Client: What chemical problem does this site on the bacterial BFN domain-containing protein pose for a 67-residue minibinder?

Target sequence: MVQVELSKIIIDEKRQDQIIVLKEKNGDRQLPIVIGFLEASSIKMKLAGVEPPRPMTHDLLVSTFEGLDAKLERLIIDKMVNNTFHAKLEFKTKGGEIRIIDARPSDGIALAVRTSAAIFVEEDVLKKAAITKIE

Starting binder: GPEDATNEEVLQILKDALEEIKKMKNRKAAEEIVLDLFEIFKNKIADSAKLYKQVGKLVIFLDNVPN

In silico complex, binder last:
């Protein structure tokens, strides 16, 4: 698996579907992912440092698992099925156990930007869907 | 309509759009074109890895269009 980071968000509030781009940390491949407006807005608000007056869903999720002494260690985008990306959240619990939770990449990214968890993509996903910048 | 276009026709439209975006001097206008194309051909793109990658090329190229 390859470490990536969020490179770009394209948001248009007039549309339901938005686009994010993940880029290899130590490479040139980029992975565009289609996400919903609410998840894109959640990610954008966190990156812009906007703090809502009440915790939004992703804020509440972080408070919940951290309040139960679980740490989000990694987000892993692990497969692509019918052009739909799947992801896994890897948690480390209080007792040191590893727990794996199925998630949409959009929700996983919203949690990763809040917790600074590293984001990874499986090589097979990058081979199927990643683009190399062409000069 | 857009649902009547074949995957090959949509692919050519997306390739032609990339060539037009390469000439543009306004990134915001180029972004609107990319998002419009995605919305128009959304169902075709969802069913084809080849179309998905071609839209991705448009998205990635946007960084090269001047602000």
């Amino acid at each position: 698996m390859v470490q990536v980071e969020l490179s770009k968000i394209i948001i248009d509030e007039k549309r339901q579907d938005q686009i994010i781009v993940l880029k290899e940390k130590n490479g040139d491949r980029q992975l565009p992912i289609v996400i919903g407006f609410l998840e894109a807005s959640s990610i954008k608000m966190k990156l812009a440092g906007v703090e809502p007056p009440r915790p939004m869903t992703h804020d509440l999720l972080v408070s919940t698992f951290e309040g139960l002494d679980a740490k989000l260690e990694r987000l892993i985008i692990d497969k692509m099925v019918n052009n739909t990306f799947h992801a896994k959240l890897e948690f480390k619990t209080k007792g040191g156990e590893i727990r794996i939770i199925d998630a949409r990449p959009s929700d996983g990214i919203a949690l990763a930007v809040r917790t600074s968890a590293a984001i990874f993509v499986e090589e097979d996903v990058l081979k199927k869907a990643a683009i190399t910048k062409i000069e | 309509g857009p649902e009547d276009a074949t995957n090959e026709e949509v692919l050519q439209i997306l390739k032609d759009a990339l060539e037009e975006i390469k000439k543009m001097k306004n990134r915001k206008a180029a972004e609107e074109i990319v998002l419009d194309l995605f919305e128009i051909f959304k169902n075709k793109i969802a069913d084809s890895a080849k179309l998905y990658k071609q839209v991705g090329k448009l998205v990635i190229f946007l960084d090269n269009v001047p602000n």

Consultant: The site combines nonpolar side chains on the target's strands with charged and polar groups nearby. A helical binder has to cover the greasy surface while leaving those groups a partner or access to water. All structures and binding effects discussed here are computed predictions, with no laboratory measurement behind them.

Client: Binder G56, in helix 3, only grazes target P32 and I131. What would you expect G56V to do to binding strength?

Consultant: Probably weaken it greatly. No reliable bound arrangement emerges. Glycine has no side chain, so I infer that the helix lies too close to the target here to admit a branched one.

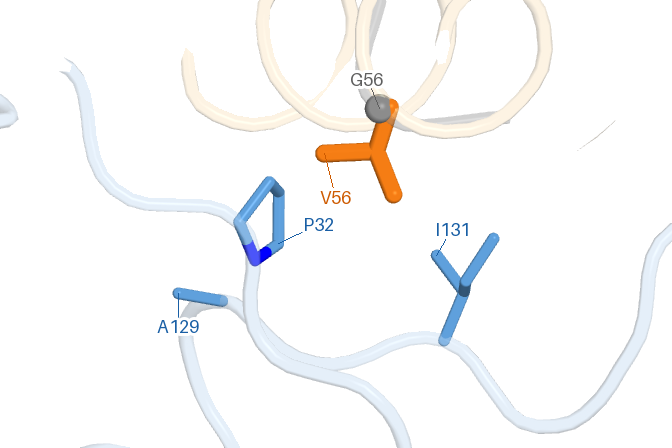
G56V beside target P32, A129 and I131, with the old residue gray, the new one orange and target residues blue. These views use one predicted model apiece and draw its polar contacts as dashes; the discussion ignores those that don't recur across predictions.

Client: Take G56F at that same spot, together with D63W, which replaces a salt bridge partner of target K8. Does the pair reduce the binder's hold?

Consultant: Yes, the predicted hold is far weaker, and the binder's placement is uncertain. Crowding at position 56 and loss of the charge pair could both contribute.

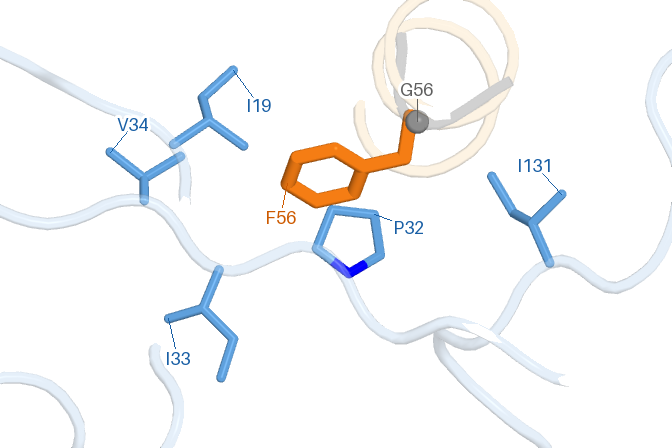
G56F with target I19, P32, I33, V34 and I131.

Client: Binder A49, in helix 3, brushes target N83. Evaluate the effect of A49S on affinity.

Consultant: There is no discernible effect on computed affinity. Serine is also small and meets N83 just as lightly. Binder K57 gains packing on target I134 and binder I60 a backbone hydrogen bond to target K8, while binder K53 loses its bond to target K127. The starting design remains our reference for comparison.

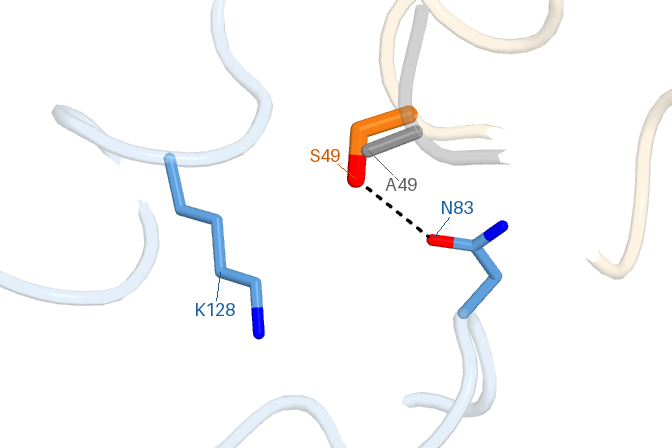
A49S with target N83 and K128.

Client: Binder E39, in helix 2, has marginal contact with target R15. What should E39P do to binding strength?

Consultant: Probably weaken it, and the complex is poorly defined. Proline lacks the backbone amide hydrogen that a helix uses for hydrogen bonding, so it may distort helix 2.

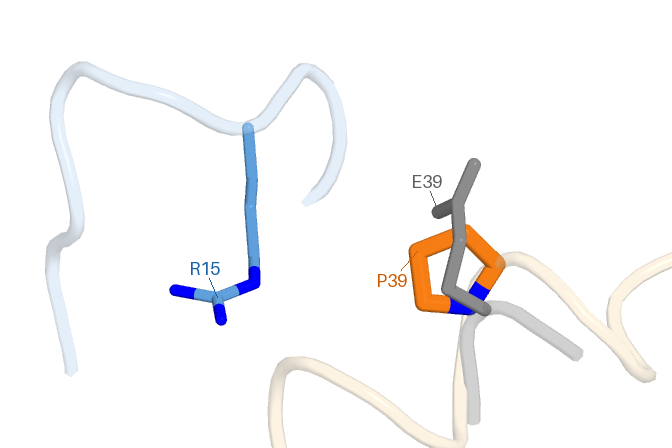
E39P with target R15.

Client: G56K puts a long, charged side chain where glycine skims target P32 and I131. Does that loosen the hold?

Consultant: Yes, the modelled hold drops sharply, with no dependable placement. Branched, aromatic and flexible replacements all appear in much poorer variants, which suggests a shortage of room.

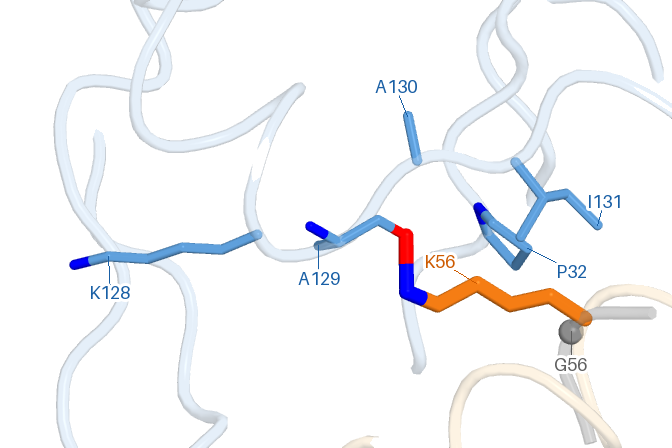
G56K with target P32, K128, A129, A130 and I131.

Client: Binder D47, in helix 2, just reaches target N83. How does D47S affect affinity?

Consultant: Predicted affinity is about the same. Serine keeps the faint contact, and elsewhere binder E32 comes near the like charge of target D12. The acid at position 47 seems dispensable, but the reference stays as it is.

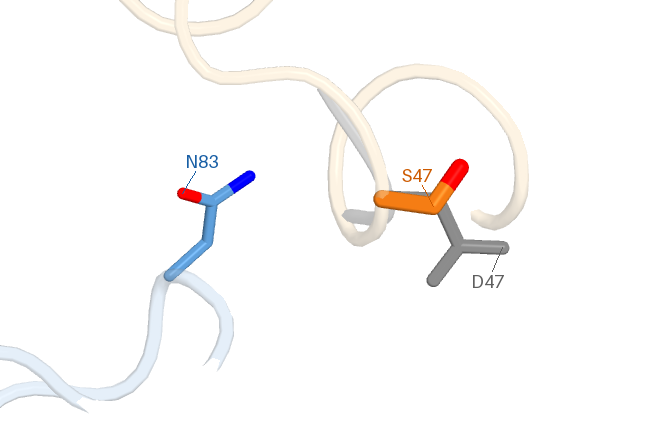
D47S with target N83.

Client: Binder F38 rests against target D17 and V34, and binder V59 against target I19. What do you expect from F38K with V59F?

Consultant: Probably weaker binding, without a trustworthy structure to inspect. Lysine gives up an aromatic face, while phenylalanine may overfill the space valine occupies. This variant cannot separate the two effects.

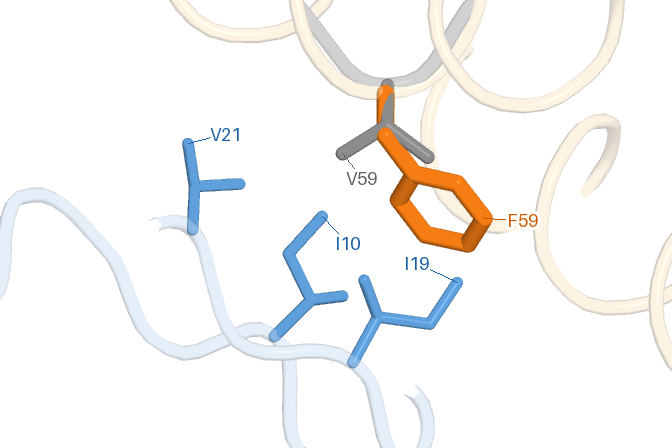
V59F, with the variant laid onto the reference pose, beside target I10, I19 and V21.

Client: V59Y changes that same contact with target I19, and I60N replaces an isoleucine lying against target Q30 and I131. Together, do they reduce the hold?

Consultant: Yes, the expected hold is greatly reduced, and no clear binding mode appears. Tyrosine adds bulk and asparagine makes a nonpolar contact polar. Either could spoil the fit of helix 3.

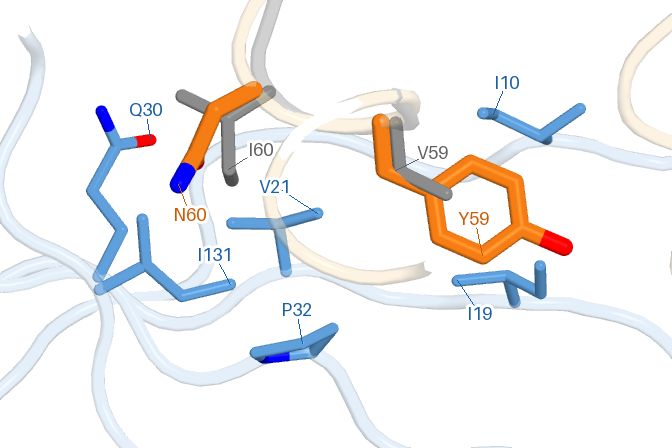
V59Y and I60N, overlaid on the reference pose, with target I10, I19, V21, Q30, P32 and I131.

Client: Evaluate F38Y with I60L, again changing the ring beside target D17 and V34 and the isoleucine beside target Q30 and I131.

Consultant: Computed affinity shows no real change, so neither is carried forward. Tyrosine keeps both neighbours, while leucine keeps its two and adds target V21 and I134. Preserving aromatic and aliphatic character seems tolerated, though extra contacts need not bring a gain.

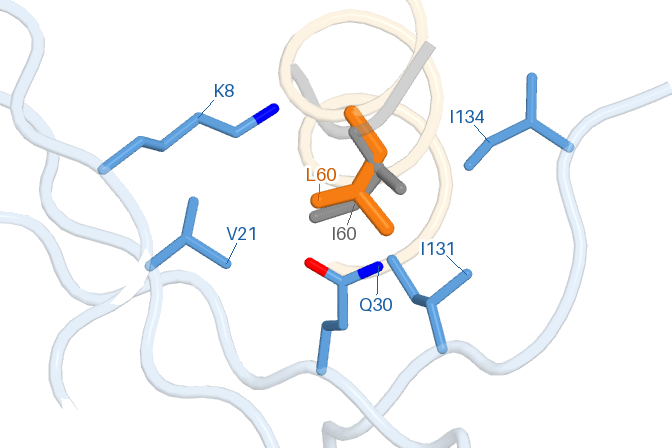
I60L with target K8, V21, Q30, I131 and I134.

Client: Binder K53, in helix 3, hydrogen bonds to the backbone of target K127 and K128 and leans on A129. What would K53F do to binding strength?

Consultant: Probably weaken it. The binder finds no convincing position. Lysine can donate hydrogen bonds to backbone carbonyls and a phenyl ring cannot, which plausibly accounts for the loss.

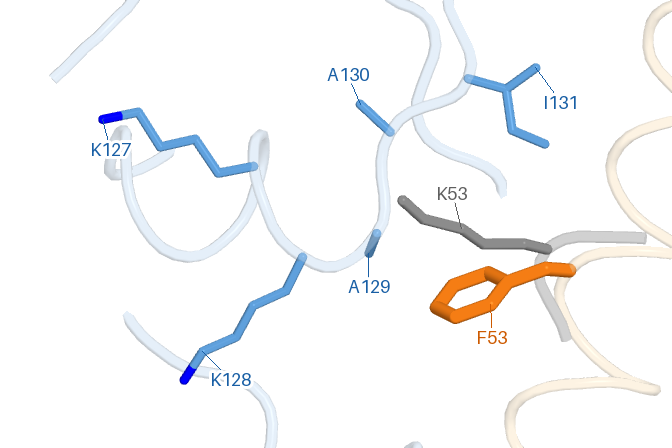
K53F with target K127, K128, A129, A130 and I131.

Client: Binder R27 has no lasting target contact, while binder Y52 hydrogen bonds to the backbone of target P32 and presses against P32 and F85. Does R27V with Y52S reduce the hold?

Consultant: Yes, the predicted hold is much weaker, and the bound geometry is unresolved. Serine is probably too short to replace tyrosine's packing or reach its partner, although R27V could also harm helix 2.

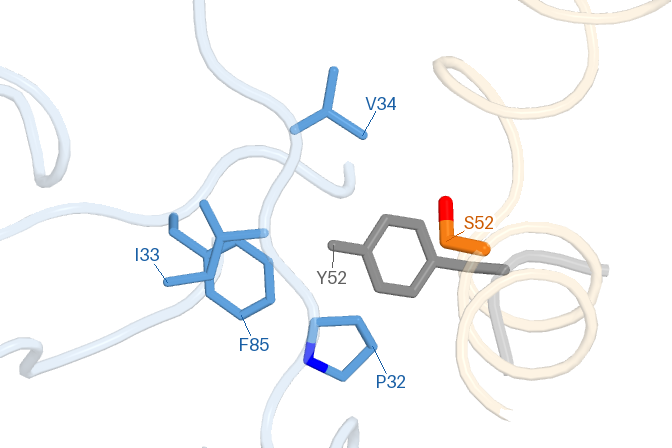
Y52S with target P32, I33, V34 and F85.

Client: K53G removes the lysine bonded to the backbone of target K127 and K128, and I60V shortens the side chain against target Q30 and I131. What happens to affinity?

Consultant: Modelled affinity decreases, with no reliable complex. Lost hydrogen bonds, a more flexible helix and reduced nonpolar reach are all possible causes.

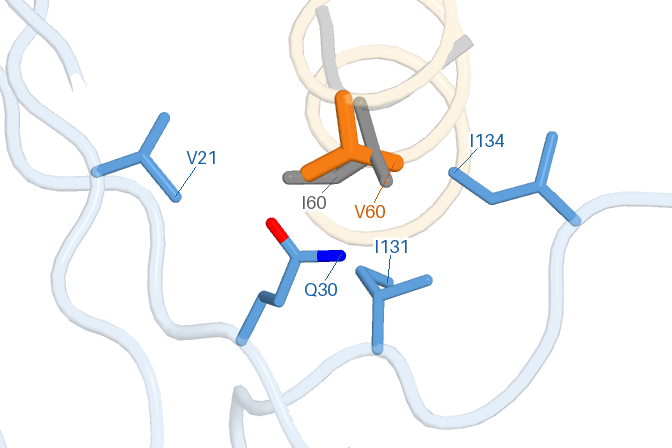
I60V with target V21, Q30, I131 and I134.

Client: Binder V55, in helix 3, makes no consistent contact with the target. What, if anything, would V55W do to binding strength?

Consultant: Probably strengthen it greatly. Tryptophan reaches target I19 and V34, apparently covering nonpolar strand surface that valine is too short to meet. Binder Y52 also gains contact with target A129, and binder V59 with target P32, though binder K53 loses its hydrogen bond to target K128. This variant becomes the reference.

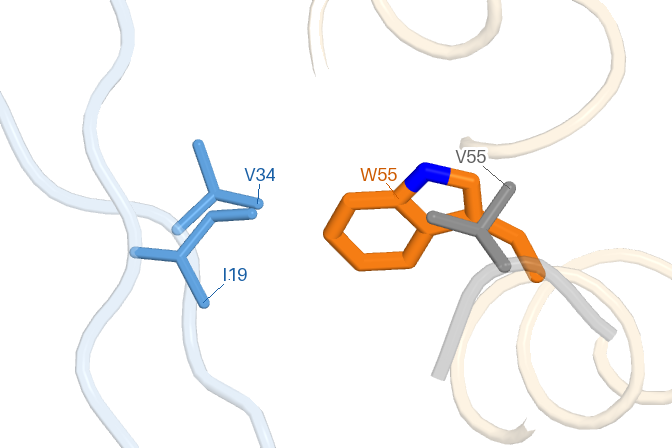
V55W with target I19 and V34.

Client: Binder L35 sits against target D12, R15 and I19, while binder L62 grazes target K8 and I10. Does L35E with L62W loosen the hold?

Consultant: Yes, the computed hold falls steeply. Glutamate forms a salt bridge with target R15, but leaves I19 and lies near the negative D12. Tryptophan meets target I10. Binder E39 loses its own bridge to target R15 and approaches the like charge of D17, and binder V59 loses target P32. Charge repulsion and lost packing seem likely causes, though neither substitution is isolated.

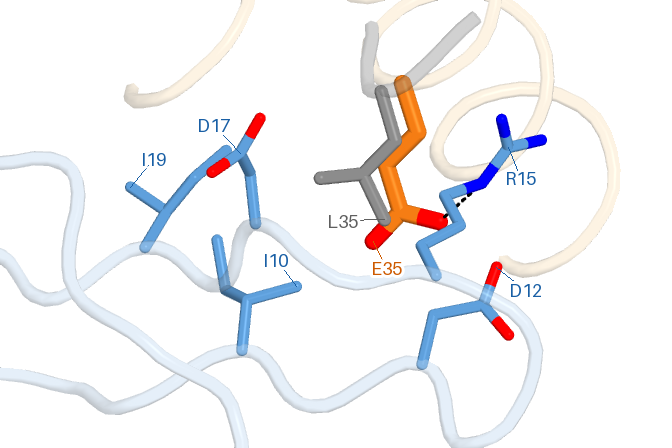
L35E with target I10, D12, R15, D17 and I19.

Client: In this reference, binder F38 touches target V34, and binder I60 touches target V21, Q30, I131 and I134. Evaluate F38R with I60F.

Consultant: Predicted affinity decreases greatly. Arginine still meets target V34. Phenylalanine gives up target V21 and adds T132 and K133, while binder K57 loses target I131. The ring may fit poorly along that loop, or arginine may be a poor substitute for an aromatic side chain.

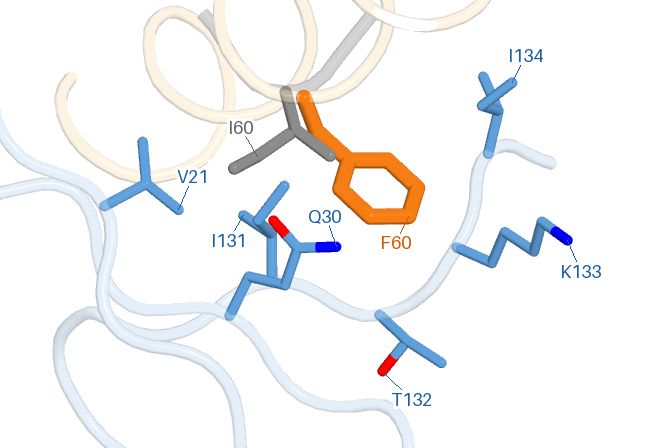
I60F with target V21, Q30, I131, T132, K133 and I134.

Client: Binder K42, in helix 2, forms a salt bridge with target D17. What do you expect K42N to do?

Consultant: Probably nothing to binding strength, and the reference keeps its lysine. Asparagine makes no persistent target contact. The bridge may be worth little because pairing charges costs them favorable interactions with water.

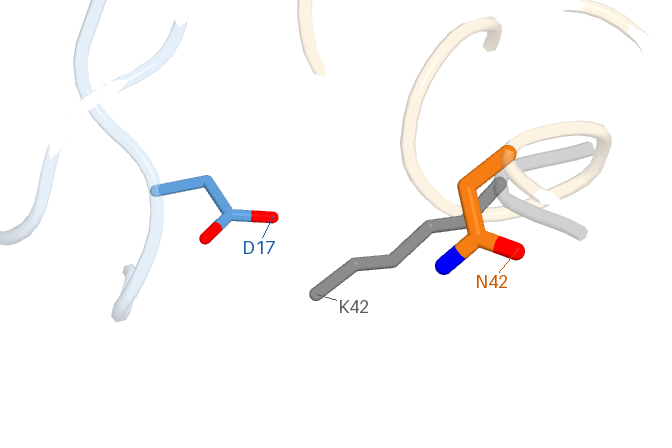
K42N with target D17.

Client: F38W replaces the ring against target V34, and D47A the acid that brushes target N83. Is the hold reduced?

Consultant: No, the predicted hold becomes firmer, and both substitutions join the reference. Tryptophan keeps target V34 and both contacts and hydrogen bonds to D17, while alanine still only skims N83. An indole offers a nonpolar face and a hydrogen bond donor, which may suit this mixed patch. The neutral D47S result points toward position 38, but does not settle the credit.

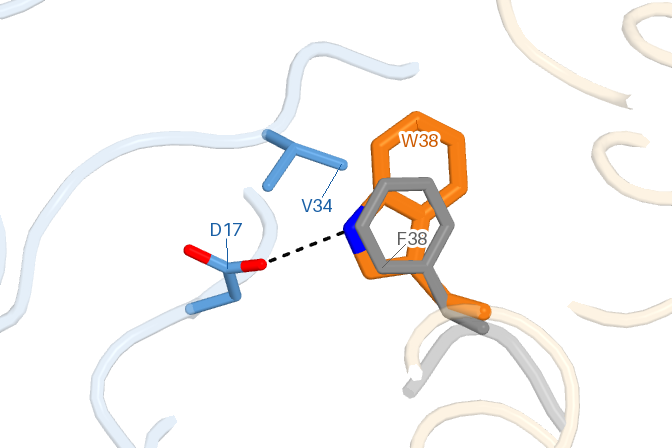
F38W with target D17 and V34.

Client: Binder V59 now nestles against target I19 and P32 and makes a backbone hydrogen bond to target K8. How does V59F alone affect affinity?

Consultant: Computed affinity drops sharply. Phenylalanine keeps the hydrogen bond and target I19, adds packing on K8, I10 and V21, and loses P32. Binder E32 also gains a salt bridge with target R15. These contacts do not readily explain the drop, but excess bulk would fit all the variants with a ring at position 59.

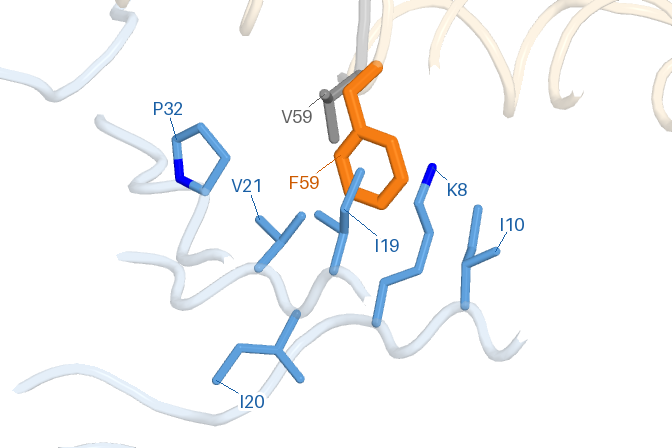
V59F with target K8, I10, I19, I20, V21 and P32.

Client: Binder K57, in helix 3, lies along target I131 and I134. What should K57R do to binding strength?

Consultant: Probably weaken it greatly. Arginine keeps target I131 but loses I134, and the binder shifts. Binder A46, A49 and Y52 lose their packing on target N83, K128 and P32, respectively. Since the charge is unchanged, I suspect the broad, flat end of arginine fits less well than lysine.

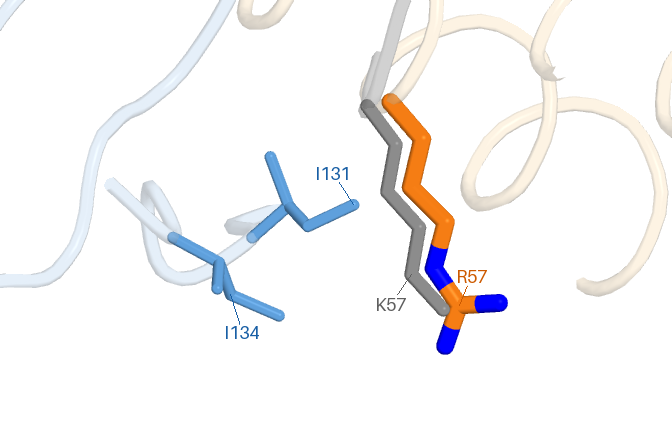
K57R with target I131 and I134.

Client: Which design ranks best overall?

Consultant: The one carrying F38W, D47A and V55W. Its predicted binding is far better than that of the start, and its interface is modelled with confidence.

Final binder: GPEDATNEEVLQILKDALEEIKKMKNRKAAEEIVLDLWEIFKNKIAASAKLYKQWGKLVIFLDNVPN

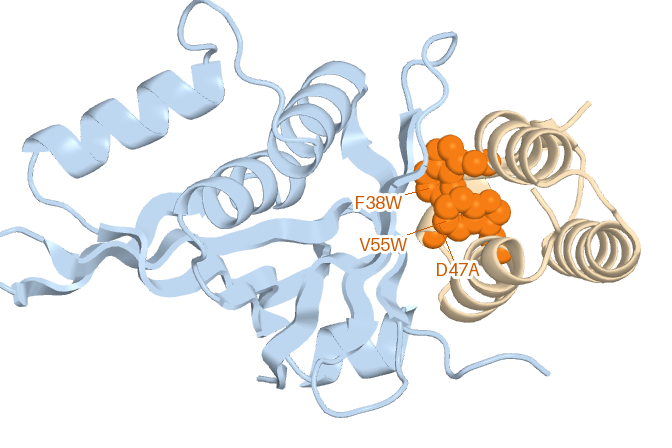
The whole final complex, with the target pale blue, the binder pale orange and the side chains that differ from the start as orange spheres.

Client: So what does this target want from a binder?

Consultant: The predictions favor a closely fitted helix 3. Its clearest gain is tryptophan at 55, covering target I19, P32 and V34 in the final complex. Around it they favor glycine at 56, compact valine at 59 and an aliphatic side chain such as isoleucine or leucine at 60. Binder Y52 and K53 supply hydrogen bonds to the target backbone, and lysine at 57 follows target I131 and I134.

On helix 2, they favor leucine at 35 and an aromatic residue at 38, with tryptophan able to bond to target D17. Binder D36 and E39 pair with target R15, as binder D63 on helix 3 does with target K8. The preferences at 35, 38, 52, 60 and 63 rest on paired substitutions and are less certain, while 42, 47 and 49 tolerate the replacements tried.

The predictions argue against added bulk at 56 or 59, arginine at 57, losing the donor at 53, proline within helix 2 and, more tentatively, another acid beside target D12.